Researcher: This site asks a binder to cover exposed hydrophobic side chains while accommodating the lysines and aspartate among them. The target is large ribosomal subunit protein uL24 from a Chloroflexota bacterium, and the binder is a nanobody, numbered sequentially.

Target: MSNKMKLNDNVWVIAGKDIGKKGQIISIDLNKNKALVSGVNIIKRHQAPRSQSDPGGIIEKEAFIHCSNLKVICPSCDSPTRVGFRLLNDGKRARYCKIQKCNEVID

Starting nanobody: QVQLVESGGGSVQAGGSLRLSCAASGVDPSNSIMGWFRQAPGKQREFVAAINVRGGTTYYADSVKGRFTITRDNAKNTMYLQMDSLKPEDTAVYYCNANDLSNPSPSSSYWGQGTQVTVSS

Predicted structure:
Amino acid sequence: MSNKMKLNDNVWVIAGKDIGKKGQIISIDLNKNKALVSGVNIIKRHQAPRSQSDPGGIIEKEAFIHCSNLKVICPSCDSPTRVGFRLLNDGKRARYCKIQKCNEVID
Amino acid sequence: QVQLVESGGGSVQAGGSLRLSCAASGVDPSNSIMGWFRQAPGKQREFVAAINVRGGTTYYADSVKGRFTITRDNAKNTMYLQMDSLKPEDTAVYYCNANDLSNPSPSSSYWGQGTQVTVSS
Repeated sequence: MSNKMKLNDNVWVIAGKDIGKKGQIISIDLNKNKALVSGVNIIKRHQAPRSQSDPGGIIEKEAFIHCSNLKVICPSCDSPTRVGFRLLNDGKRARYCKIQKCNEVID
Repeated sequence: QVQLVESGGGSVQAGGSLRLSCAASGVDPSNSIMGWFRQAPGKQREFVAAINVRGGTTYYADSVKGRFTITRDNAKNTMYLQMDSLKPEDTAVYYCNANDLSNPSPSSSYWGQGTQVTVSS
């Protein structure tokens, strides 16, 4: 169950219409390798009325972005990074920042 | 306020070299990512190279790795992109970008106005 990107990761958008922006992952679809990133790739949807107290209208929400368009920002060194995996002292696998000067565990 | 000004673009023959500069003001060197992006006519803007201003760590798109070098001069607050072995497919407007990591808003990303690079075959 290894995954390079996880909920709450900060990511930098390196491709697509939102290139250059950053945000926090709020949802991941592992099967399709896509994520929702807070404040990024906002689309407008027309939502039909649901009740008299909820008449619908145009809403804004995040749409999925392919994870290949994203780079994890390491929380320790604040750099876009590739993510590696290594064993901790207790034998569990953890993600780590592959930047040589950092090499810190991500969580 | 952040201002980014690109320079150094121009026309060269394939195999030639150019050096782009991005003069920055208002960028927090302790907590920013700076980079180069490019946009060819009719295509989407694409990533070229980036440097973390604090640590000096660099990243390159596969299409330019080994040919382009990004550097930074702390004293001049200027980022450079040395472009060697240029190919016609490198023809594009090149944009400087800075992202202030201390500001959580996606809109804290700043762009220069771009500089044209043209590579003739």

Modeller: Every structure and every gain, loss or tie here is computed, not measured. Initially, the binder's Ile33, Phe37, Phe47 and Ala50 surround target Trp12. CDR2 lies along target Cys77 to Pro80, and CDR3 hydrogen-bonds to target Gly20 and Lys22.

Researcher: Would N52A, Y59N and S109Y together help or hurt the interaction?

Modeller: Hurt, by prediction. The original side chains hydrogen-bond to the target: Asn52 to Asp78 and Ser79, Tyr59 to Pro80, Ser109 to Gly20. Losing those bonds may matter, but this candidate cannot be placed reliably.

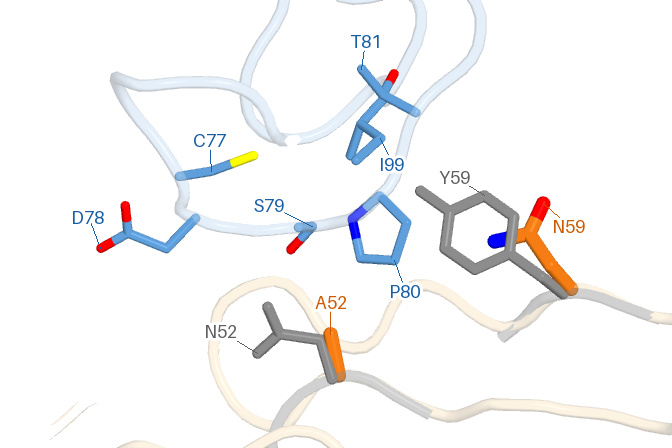
Y59N and N52A, overlaid on the earlier pose near target Asp78, Ser79 and Pro80, with old side chains gray, new ones orange and target residues blue. These views use one predicted model apiece and draw its polar contacts as dashes; the text follows the consensus of the predictions, so the two can differ.

Researcher: How does S109V alone affect the thermodynamic favourability of binding?

Modeller: It is predicted to go down. Valine lacks the hydroxyl that bonds to target Gly20's backbone, a possible cause, though the new pose is uncertain. The start remains the running best.

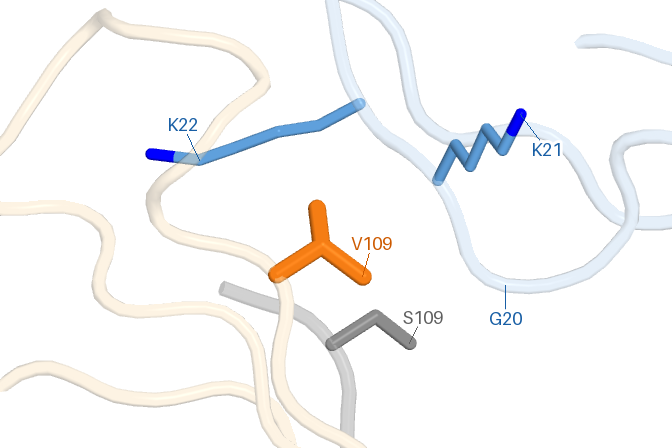
S109V near target Gly20, Lys21 and Lys22.

Researcher: Are N52P and V53P likely to reinforce the interaction?

Modeller: Yes, reinforcement is predicted, and both carry forward. Binder Pro52 gives up asparagine's hydrogen bonds but still rests against target Ser79, while Pro53 meets target Asp78, where valine had no stable partner. Binder Asn99 loses its bond to target Lys22. The prolines may compensate by stiffening CDR2.

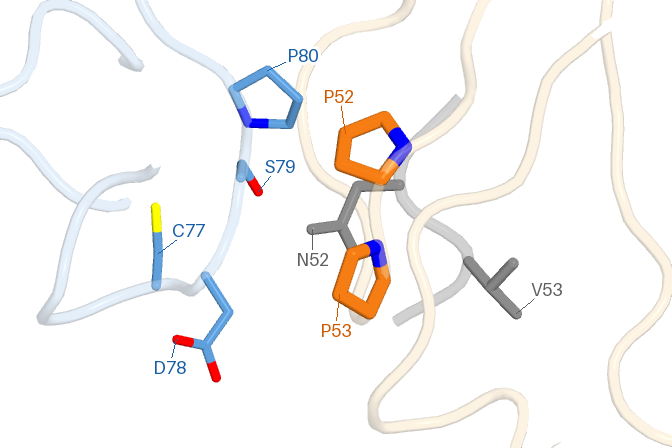
N52P and V53P beside target Asp78 and Ser79.

Researcher: Would L101Q help or hurt?

Modeller: It is expected to hurt, so leucine stays. Binder Leu101 sits against target Lys22, Ile73 and Asp78, whereas polar glutamine only grazes the first two, suggesting a need for nonpolar bulk. Binder Ser105 also loses its backbone bond to that lysine.

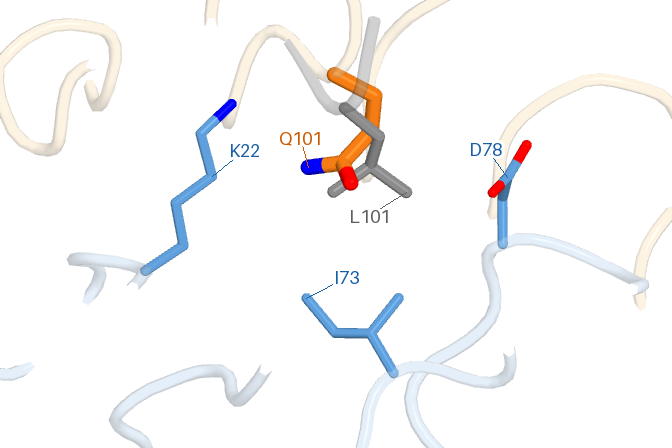
L101Q with target Lys22, Ile73 and Asp78.

Researcher: What happens to the favourability of binding with R54A and D100E?

Modeller: It falls in the prediction, and neither is kept. Alanine removes binder Arg54's salt bridge to target Asp78, plausibly the main cost. Binder Glu100 gains a backbone bond to target Lys22, which aspartate only brushed, but binder Ser105 loses one.

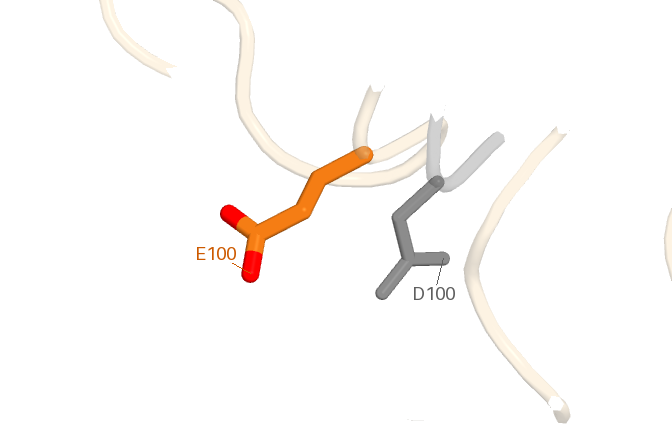
D100E, with no target residue close enough to draw.

Researcher: Is G55W likely to reinforce the interaction?

Modeller: Yes, as modelled, and it joins the running best. Glycine hardly reaches target Lys101, while tryptophan spreads across target Cys77, Ile99, Lys101 and Cys102. Covering that patch apparently outweighs the contacts that binder Phe37 and Arg45 lose around target Ile19.

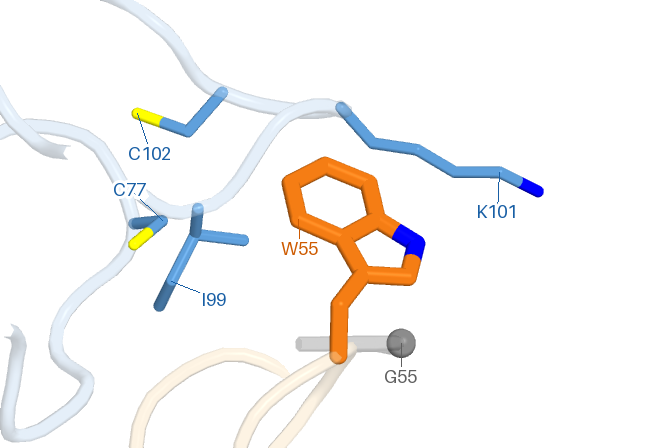
G55W with target Cys77, Ile99, Lys101 and Cys102.

Researcher: Would W55Y, L101Y and S105E help or hurt?

Modeller: Hurt greatly, by prediction, so none stays. Binder Tyr55 gains a backbone bond to target Ser79 but leaves both cysteines. Binder Tyr101 keeps only target Ile73 from leucine's broad footprint, and Glu105 loses the backbone bond to target Lys22. Any of these could contribute.

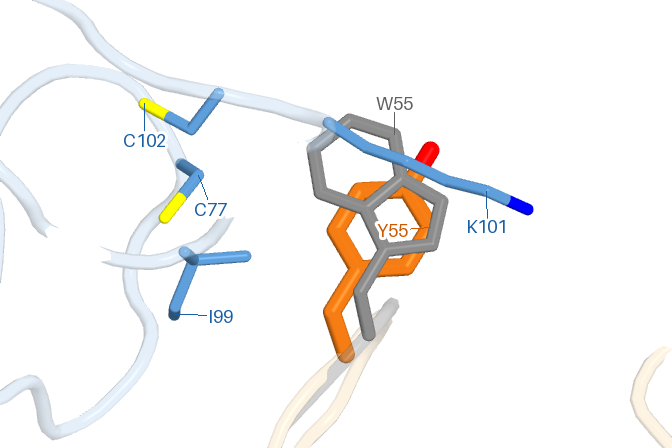
W55Y with target Cys77, Ile99, Lys101 and Cys102.

Researcher: How do N31K and P52L affect the favourability of binding?

Modeller: It drops steeply in the prediction, and both are discarded. Binder Lys31 largely loses asparagine's contact with target Asp78. Binder Leu52 reaches target Trp12 and Pro80, touching more than proline does, yet Trp55 slips off target Cys102. The extra bulk may displace the loop.

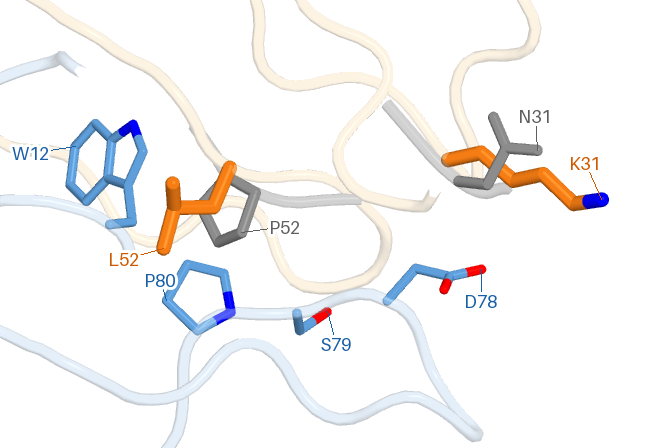
P52L and N31K near target Trp12, Asp78 and Pro80.

Researcher: Are N31R, R54K and N99Q likely to reinforce the interaction?

Modeller: Yes, that is the expectation, making this the running best. Binder Gln99 trades contact with target Lys22 for a hydrogen bond to target Gly20's backbone. Binder Lys54 meets target Cys77 as arginine did, and Arg31 touches target Asp78 less than asparagine did. The new bond may help, but no substitution is isolated.

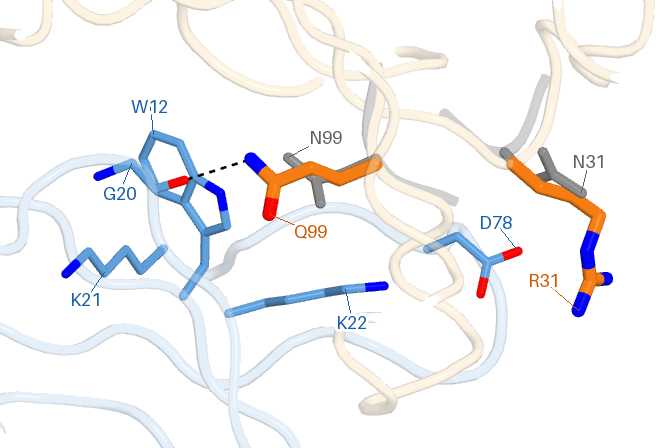
N99Q and N31R with target Gly20, Lys22 and Asp78.

Researcher: Would D28N, W55V and Q99N help or hurt?

Modeller: They are predicted to hurt badly and are dropped. Binder position 28 has no lasting contact either way, and Asn99 keeps the bond to target Gly20. Binder Val55 retains only target Lys101 from tryptophan's patch, so lost coverage is the likeliest explanation.

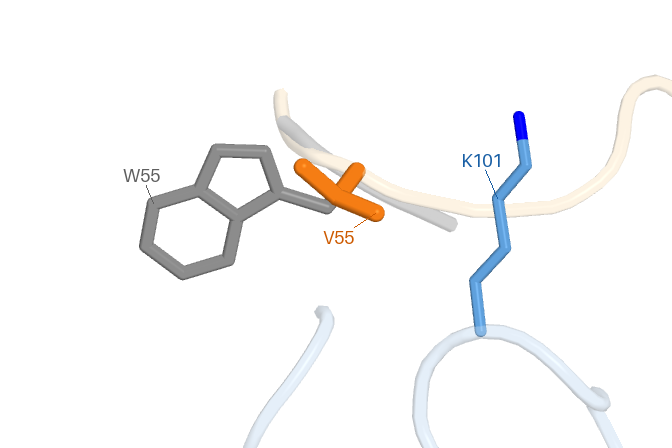
W55V beside target Lys101, with the old binder laid onto the new pose.

Researcher: How does thermodynamic favourability respond to K54D and S108L?

Modeller: Predicted binding becomes far less favourable, so neither stays. Binder Asp54 leaves target Cys77 and merely skims Ser79, perhaps repelled by target Asp78. Binder Leu108 cannot make serine's hydrogen bond to target Lys22.

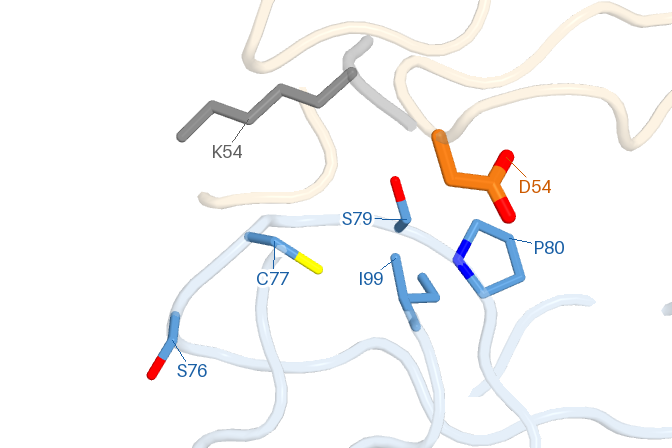
K54D near target Ser76, Cys77 and Ser79.

Researcher: Is the interaction likely to be reinforced by P29F and S109D?

Modeller: Yes, in the prediction, and both enter the running best. Neither position holds a lasting target contact just before or after, so direct contacts do not explain it. Elsewhere, binder Gln99 gains a hydrogen bond to target Trp12 and binder Pro52 settles against target Ser79 and Pro80, while CDR3 loses backbone bonds to target Lys22.

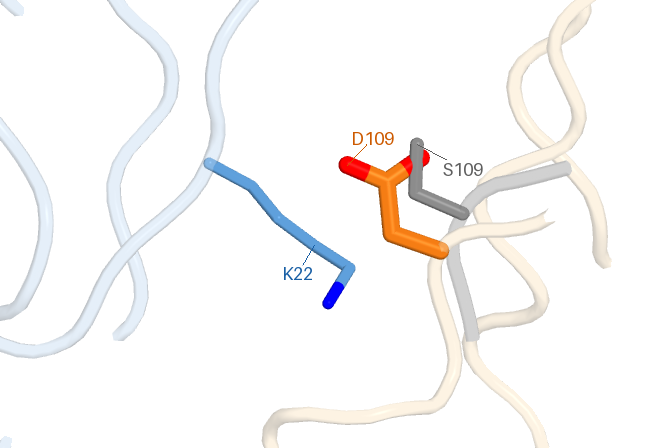
S109D with target Lys22.

Researcher: Would I33V and Q99R help or hurt?

Modeller: Hurt substantially, as computed, and both are rejected. The shorter binder Val33 keeps target Trp12 but loses Pro80. Binder Arg99 still bonds to target Gly20 but loses Trp12 and Lys22, possibly because its positive charge suits that lysine poorly.

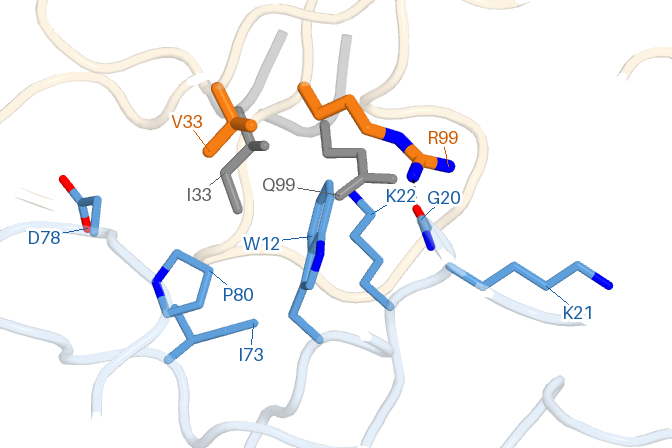
Q99R and I33V with target Trp12, Gly20, Lys22 and Pro80.

Researcher: How is the favourability of binding affected by W55Y, Q99N and D109N?

Modeller: It is expected to fall sharply, so none carries forward. Binder Tyr55 misses target Ile99, again covering less than tryptophan. Binder Asn99 exchanges the bond to target Trp12 for one to Lys22, and Asn109 newly touches target Lys21. Their effects cannot be separated.

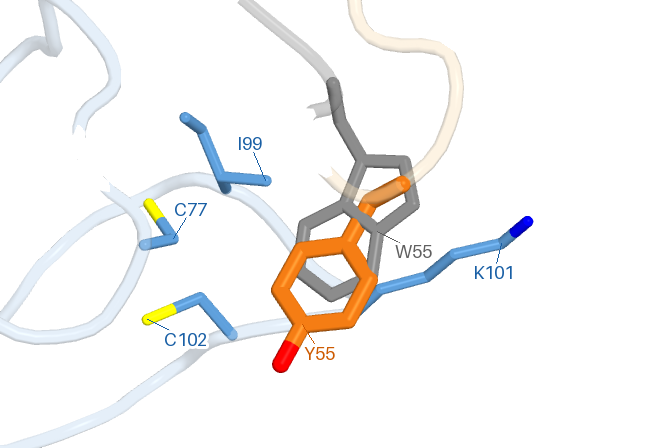
W55Y beside target Cys77, Ile99, Lys101 and Cys102.

Researcher: Are P53G and Q99F likely to reinforce the interaction?

Modeller: No, predicted binding is about the same, and the running best stands. Binder Gly53 loses target Asp78, while Phe99 swaps glutamine's hydrogen bonds for contact with target Asn10, Lys22 and Gly23. The pose shifts, and the new packing may offset the losses.

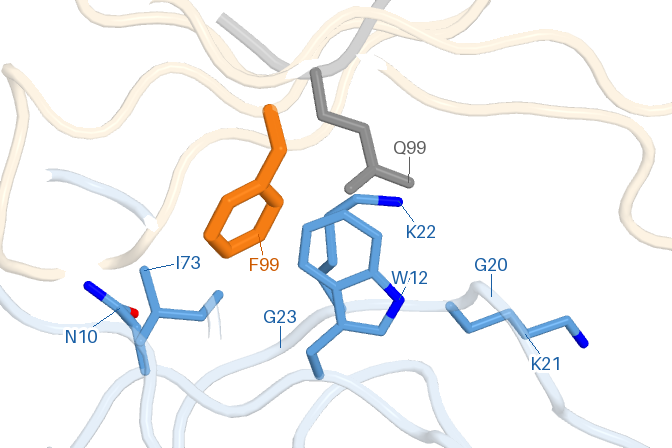
Q99F with target Asn10, Trp12, Lys22 and Gly23.

Researcher: Would Y59K and P106R help or hurt?

Modeller: Hurt, by prediction, so neither is retained. Binder Lys59 still lies against target Trp12 and Ile14 but loses tyrosine's hydrogen bond to target Lys71, whose like charge may repel it. Binder position 106 only brushes target Lys22 either way.

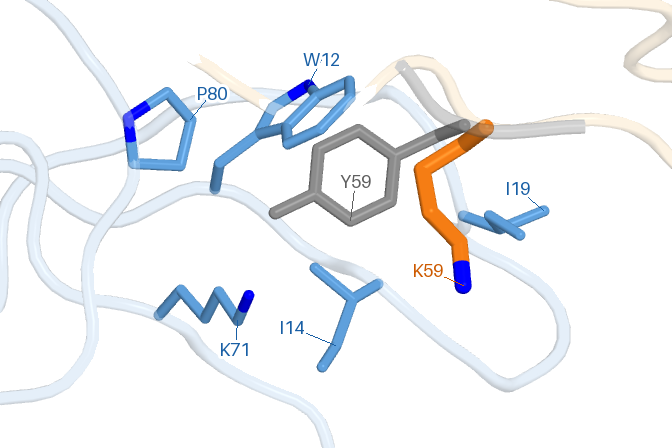
Y59K with target Trp12, Ile14 and Lys71.

Researcher: Which candidate is best overall?

Modeller: The one carrying P29F, N31R, N52P, V53P, R54K, G55W, N99Q and S109D. It is predicted to bind far better than the start, with a confidently modelled interface in which binder Arg31 forms a salt bridge to target Asp78.

Final nanobody: QVQLVESGGGSVQAGGSLRLSCAASGVDFSRSIMGWFRQAPGKQREFVAAIPPKWGTTYYADSVKGRFTITRDNAKNTMYLQMDSLKPEDTAVYYCNAQDLSNPSPSSDYWGQGTQVTVSS

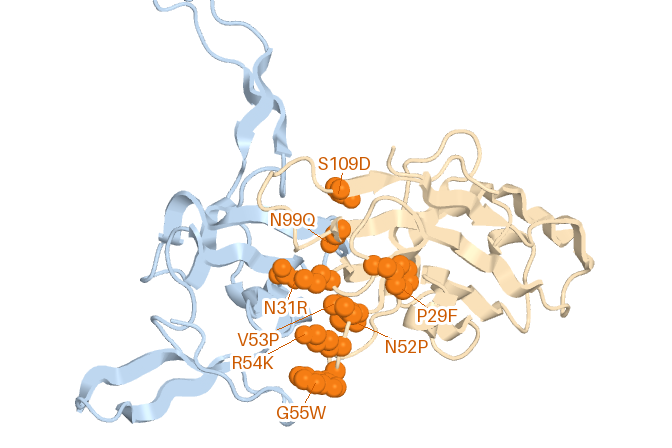
The whole final complex, target pale blue and binder pale orange, with side chains that differ from the start as orange spheres.

Researcher: What does this target want from a binder?

Modeller: The predictions favour tryptophan at binder position 55, covering target Cys77, Ile99, Lys101 and Cys102, and leucine at binder 101 against target Ile73. Single substitutions support both.

Combined substitutions give less certain support to binder prolines at 52 and 53, a positive side chain at 54, and Ile33 and Tyr59 around target Trp12. Binder Gln99 and Ser108 supply hydrogen bonds, although phenylalanine at 99 appears tolerated in a shifted pose.

The predictions disfavour smaller side chains at 55, glutamine at 101 and, in the starting design, valine at 109. More tentatively, they argue against leucine at 52 and against placing like charges near target Asp78, Lys22 or Lys71.